The target is the TfoX N-terminal domain-containing protein from the Terrabacteria group.

Target sequence: MDKMKFNQSHKDVLDRLLLQDARVRPGAMFGYPAYYVGRKLAMCLYEGGIGLKVPEAVAMQLLYADPNAVPFQPLGKRRMREWVQINLQNSDEYGRYVSVFEQPSSTWTACRGADAR

Starting minibinder: SEIDDYLEFLGEFSRKDIAKISSKMSKRDARALLRLLERNDRILKKMLSTKEERRKRRIIRRAIRVIRKVLKERDEAGEPD

A model of the two together, with the target as the first chain:
């Protein structure tokens, strides 16, 4: 039996939360469910949580301040500097990480900030 | 771009890591990744050869070699598509 690749119930919640936004497209990265904003990878399902692509400063702030945040080290031993892994037992809590996606220098904010408002 | 997202990971992965993840992917998905990598190798071959573009090509070509080997072994083992 293989180790859990990703949590399907977490994917179901994230589909509902994220795919309401027309800029967000579902996809995959190396066979893991993922979400793209425009043509840029923003997030993936991974093991019991998610990997988030964020500016390095945001990743470091989360690692310092958020007890759910751990270094994102998929398959390898090296930490991905512009990524953080968020492990949640309760998938209902993913909603509070939507604001992380909207940080001024995040992938989500960078895509949105390119448009006139 | 999609290729730049893959390169971020592939540049950090060892050959063993690439072999491991391509073995866990469906054969269909691994072939799709291989086709993406091969297309981008051809694109980069046609561009002016900057230092950064040569680095990207090295990462891509390394991944191509590993994935081709994995897929060949899976085909010889009779795994379904």
């Amino acid at each position: 039996m293989d180790k859990m690749k990703f949590n399907q119930s977490h994917k179901d919640v994230l589909d509902r939360l994220l795919l309401q936004d027309a800029r967000v497209r579902p996809g995959a990265m190396f066979g893991y469910p993922a979400y793209y904003v425009g043509r840029k990878l923003a997030m993936c399902l991974y093991e019991g949580g998610i990997g988030l692509k964020v500016p390095e400063a945001v990743a470091m702030q989360l690692l310092y301040a958020d007890p759910n945040a751990v270094p994102f080290q998929p398959l390898g031993k090296r930490r991905m500097r512009e990524w953080v892994q968020i492990n949640l037992q309760n998938s209902d809590e993913y909603g509070r990480y939507v604001s992380v996606f909207e940080q001024p220098s995040s992938t989500w904010t960078a895509c949105r900030g390119a448009d006139a408002r | 771009s999609e290729i730049d997202d893959y390169l971020e990971f592939l540049g950090e992965f060892s050959r063993k890591d690439i072999a491991k993840i391509s073995s866990k992917m469906s054969k269909r998905d691994a072939r799709a990744l291989l086709r993406l990598l091969e297309r981008n190798d051809r694109i980069l071959k046609k561009m002016l050869s900057t230092k950064e573009e040569r680095r990207k090509r090295r990462i891509i070509r390394r991944a191509i070699r590993v994935i081709r080997k994995v897929l060949k072994e899976r085909d010889e083992a009779g795994e379904p598509d």

Every structure and outcome here is computed, with no binding measurement behind it.

We begin with Met25Phe in the binder, and computed binding drops sharply. Met25 sits in a loop and rests against the target's Phe30. With phenylalanine there, the model finds no reliable placement for the binder. Perhaps a rigid ring cannot fit where a flexible methionine does.

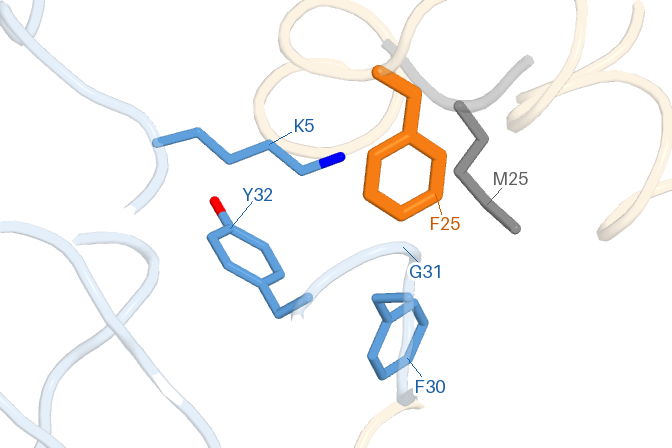
Met25Phe near target Lys5, Phe30, Gly31 and Tyr32, with the old side chain gray, the new one orange and target residues blue. Each close-up shows one of several predicted models, with close polar atoms joined by dashes; a bond that most other predictions lack is treated as absent in the text.

Next comes Leu10Arg/Met25Leu, a large predicted loss. Both original side chains touch the target's Phe30, Leu10 from the first helix, and the new complex is too uncertain to read. A charge beside that ring could be costly, as could a branched residue at 25, but we cannot separate the two.

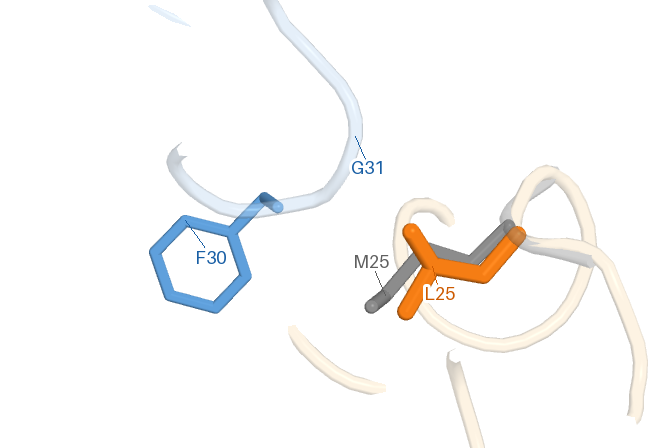
Met25Leu beside target Phe30 and Gly31, with the variant laid onto the earlier pose.

Lys24Val/Leu33Met comes out far behind in the prediction. Lys24, on the binder's second helix, only grazes the target's Lys5, while Leu33, on the third, is another neighbor of target Phe30. No dependable arrangement emerges, and either swap could be responsible.

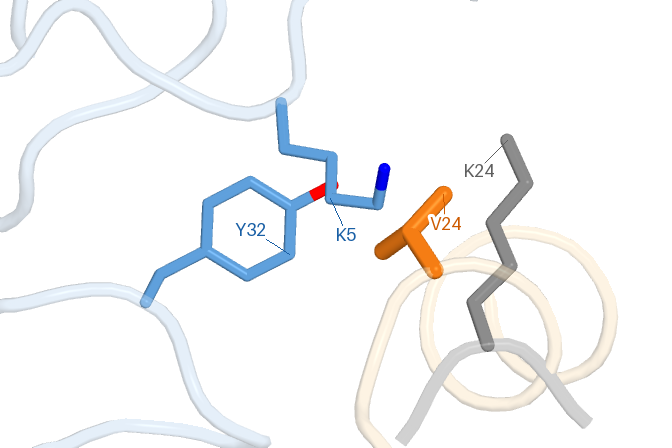
Lys24Val near target Lys5 and Tyr32.

With Glu8Ala/Phe9Gln, the binder is much less likely to bind, by the model. On its first helix, Glu8 makes a salt bridge to target Lys53 and a hydrogen bond to Trp83, while Phe9 nestles among the target's Met29, Phe30, Leu41, Phe72, Pro74, Met80 and Trp83. After the swaps the binder sits differently. Ala8 makes only glancing contacts, and Gln9 stays by Met29 and Phe30, hydrogen bonding to target Tyr36 and the backbone of Ala28 and Phe30. These bonds apparently cannot replace what is lost.

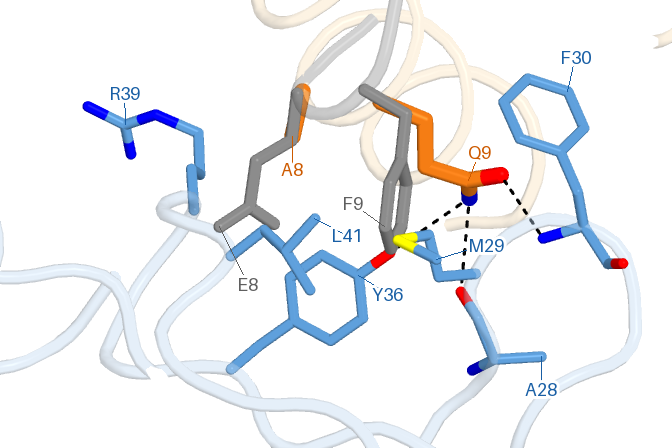
Glu8Ala/Phe9Gln with target Ala28, Met29, Phe30, Tyr36, Arg39 and Leu41, the old binder laid onto the new pose.

Tyr6Phe/Glu8Gln is predicted to be strongly deleterious. The binder's Tyr6, also on the first helix, lies against target Met29 and Phe30. One swap removes its hydroxyl, and the other removes the charge that pairs with target Lys53. Both are modest chemical changes, yet together they leave the binder's position unresolved.

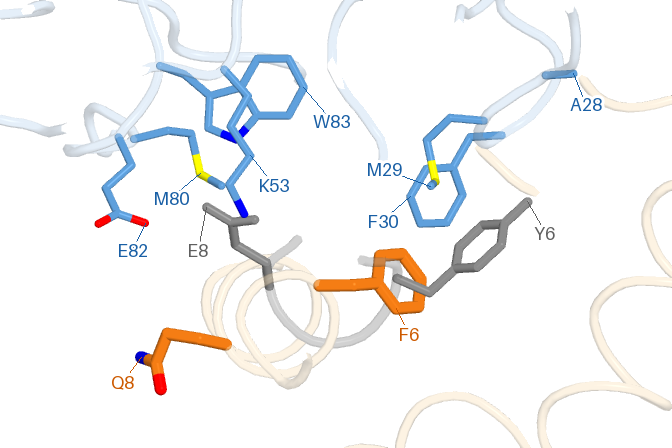
Tyr6Phe/Glu8Gln, laid onto the earlier pose, with target Ala28, Met29, Phe30, Lys53, Met80, Glu82 and Trp83.

Tyr6His is predicted to be neutral. Histidine keeps tyrosine's contacts with target Met29 and Phe30, suggesting that a smaller polar ring can serve here. A few contacts come and go elsewhere, and we stay with the starting sequence as our working design.

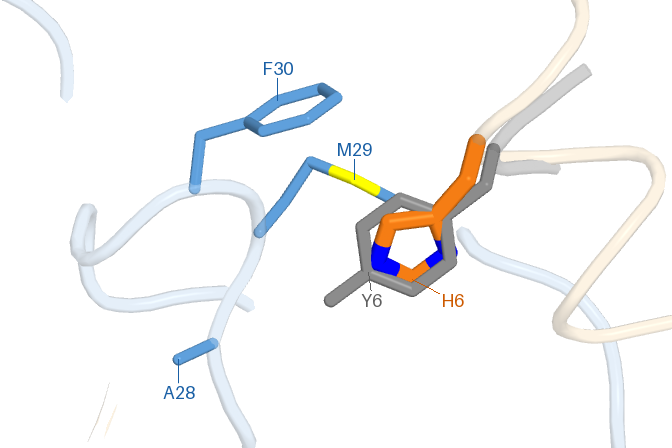
Tyr6His beside target Ala28, Met29 and Phe30.

For Ala32Ser, computed binding goes up. This position is on the binder's third helix, and neither side chain has a lasting contact with the target. Elsewhere, binder Ile21 now reaches target Met4, and binder Lys24 reaches Asp2 and Met4. Similar contacts appeared with the neutral Tyr6His, however, so they do not readily explain the result. Ser32 joins the working design.

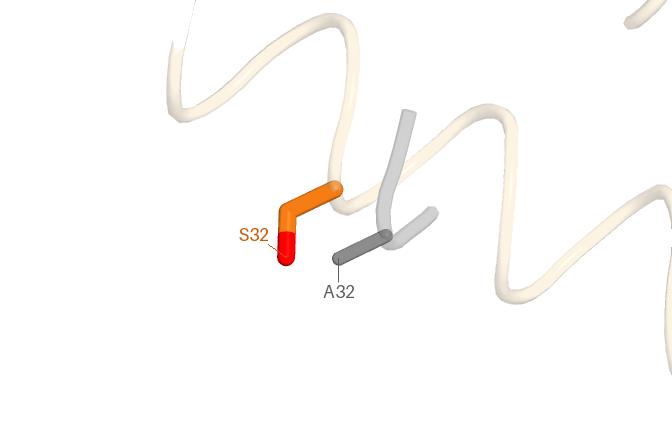
Ala32Ser, with no target residue close enough to be drawn.

Leu10Tyr/Asp17Pro gives a large predicted loss. Leu10 touches target Phe30, and Asp17, on the binder's second helix, touches target Leu75. The model cannot settle on a complex for this design. Tyrosine may crowd the site, and proline, lacking a backbone amide hydrogen, may disturb the helix.

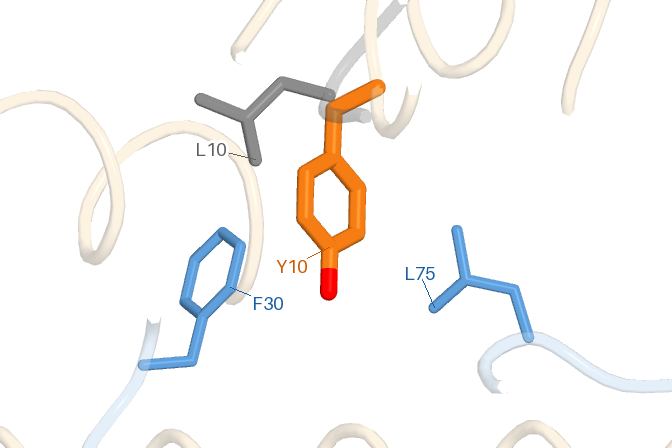
Leu10Tyr near target Phe30 and Leu75.

Asp5Phe/Ile21Leu also falls far behind in the prediction. On the binder's first helix, Asp5 hydrogen bonds to the backbone of target Leu41. Phenylalanine touches Leu41 and Met29 but cannot make that bond. On the second helix, Leu21 keeps isoleucine's contacts with target Phe30 and Leu75 but loses Met4. The bond from binder Glu8 to target Trp83 disappears too, so the added hydrophobic surface seems a poor trade.

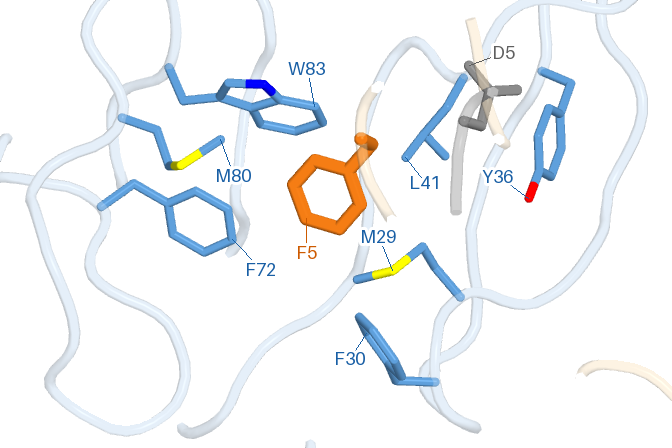
Asp5Phe among target Met29, Phe30, Tyr36, Leu41, Phe72, Met80 and Trp83.

With Tyr6Phe/Asp29Tyr, computed binding goes down steeply. In the working design, Tyr6 hydrogen bonds to the backbone of target Phe30, and Asp29, on the third helix, just brushes target Gly31. The variant has no trustworthy docked structure. Both designs containing Phe6 fare badly while His6 is tolerated, which hints that a polar group helps, but Phe6 always arrives with another swap.

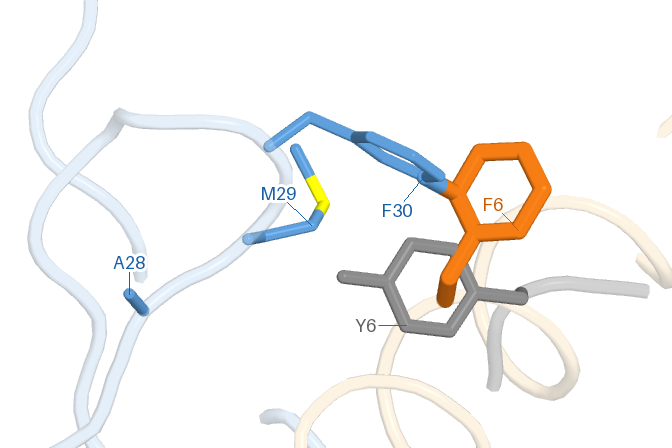
Tyr6Phe beside target Ala28, Met29 and Phe30.

Asp5Asn/Phe9Leu is predicted to be deleterious. Asn5 keeps the hydrogen bond to the backbone of target Leu41 and adds one to that of Arg39. Of the hydrophobic pocket that held Phe9, though, Leu9 touches only Met29 and Phe30. The binder moves, gaining a salt bridge from its Asp17 to target Arg78 and losing the bond from its Glu8 to target Trp83. An underfilled pocket is a plausible cause, though the swaps are not tested apart.

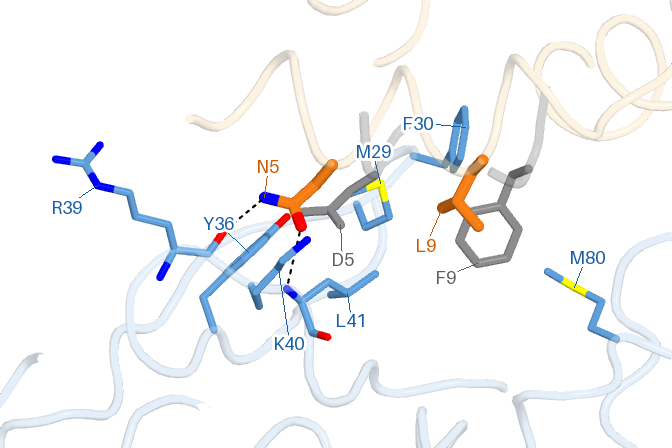
Asp5Asn/Phe9Leu with target Met29, Phe30, Tyr36, Arg39, Lys40, Leu41 and Met80.

Glu8Lys/Lys20Arg makes the design far less likely to bind, by the model. The first swap reverses the charge facing target Lys53. The second puts a broader positive group on the binder's second helix, where Lys20 leans against target Leu75. Repulsion from Lys53 may contribute, but there is no credible complex to inspect.

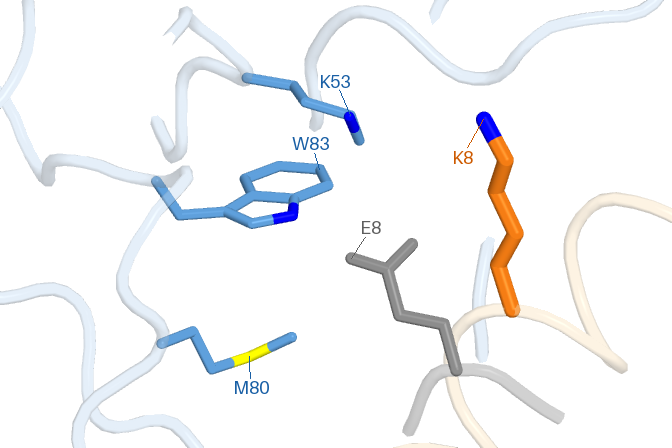
Glu8Lys near target Lys53, Met80 and Trp83.

Phe13Trp/Asp17Glu comes out ahead in the prediction. Phe13, in the loop after the binder's first helix, touches target Phe30 and Leu75. Tryptophan keeps these contacts, extends to Pro74, and hydrogen bonds to that residue's backbone, as an indole NH can and a phenyl ring cannot. The longer Glu17 stays against target Leu75 and also reaches Gly76. Either swap could supply the predicted gain, and both enter the working design.

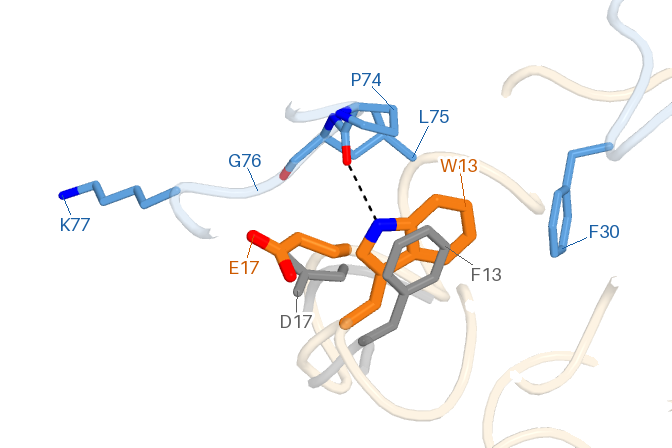
Phe13Trp/Asp17Glu with target Phe30, Pro74, Leu75, Gly76 and Lys77.

Leu10Ala, on its own, is a large predicted loss. Leucine's contact with target Phe30 gives way to a complex the model cannot define. Since the designs with arginine and tyrosine here also fare badly, this position probably needs a medium-sized hydrophobic side chain, for the interface or for the binder's own fold.

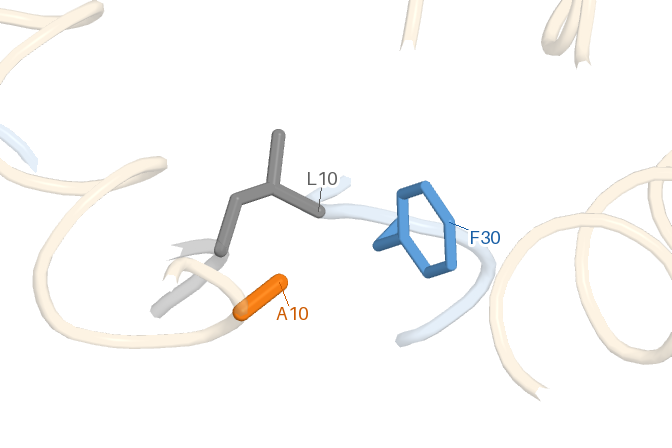
Leu10Ala beside target Phe30.

Phe9Met sends computed binding far down. Methionine still touches target Phe30, Met80 and Trp83, but loses Met29, Phe72 and Pro74, and binder Glu8 again loses its bond to Trp83. This swap isolates position 9 and suggests that hydrophobicity is not enough. Like glutamine and leucine, methionine lacks the broad, flat ring that spans the pocket.

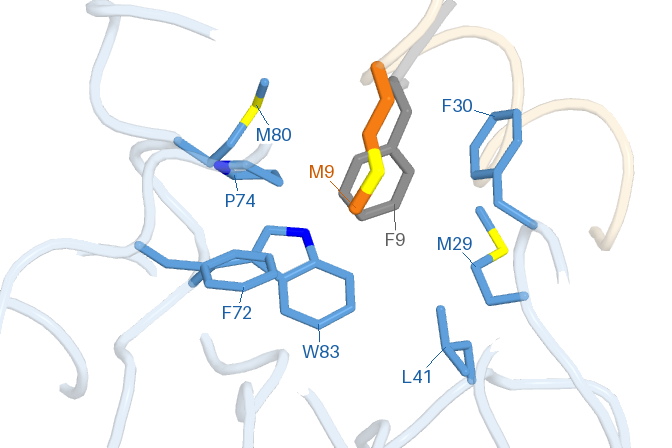
Phe9Met among target Met29, Phe30, Leu41, Phe72, Pro74, Met80 and Trp83.

Glu8Lys, now alone, is predicted to be deleterious. Glu8 lies close to the target's like-charged Glu82, and lysine turns that into a salt bridge, while binder Asp5 takes over the pairing with target Lys53. But position 8 gives up its contact with target Met80 and its hydrogen bond to Trp83. Glutamate's combined interactions seem to be worth more than relief from the nearby negative charge.

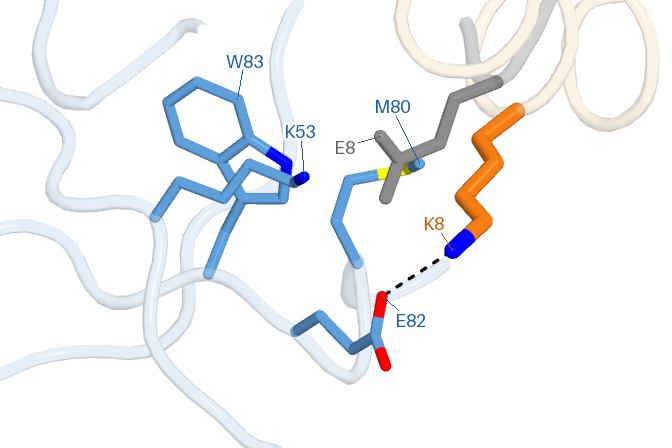
Glu8Lys with target Lys53, Met80, Glu82 and Trp83.

The best design overall carries Phe13Trp/Asp17Glu/Ala32Ser. It comes out far ahead of the start in the prediction, and its interface is modelled with confidence.

Final sequence: SEIDDYLEFLGEWSRKEIAKISSKMSKRDARSLLRLLERNDRILKKMLSTKEERRKRRIIRRAIRVIRKVLKERDEAGEPD

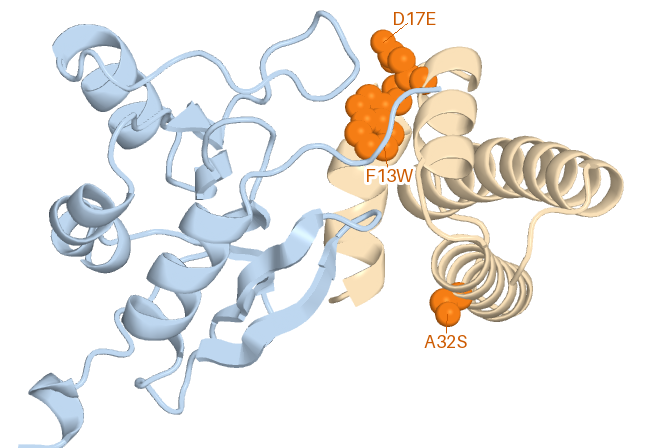
The final complex, with the target pale blue, the binder pale orange and the side chains that differ from the start as orange spheres.

So what does this target want? The predictions favor a hydrophobic face built around its Phe30. The firmest evidence is for binder Phe9, whose ring fills the pocket lined by target Met29, Phe72, Pro74, Met80 and Trp83, and for binder Leu10 and Met25 against Phe30. The binder's Ile21, Leu33 and a polar ring at 6, tyrosine or histidine, complete that face.

At the edges, the predictions favor binder Glu8 facing target Lys53 and Trp83 and, less certainly, a side chain at 5 that can hydrogen bond to the target's Leu41 backbone. They also favor Trp13 and Glu17 together along the target loop from Pro74 to Gly76, and Ser32 for reasons the contacts leave open. They argue against replacing the ring at 9, shrinking Leu10, putting phenylalanine at 25 or reversing the charge at 8.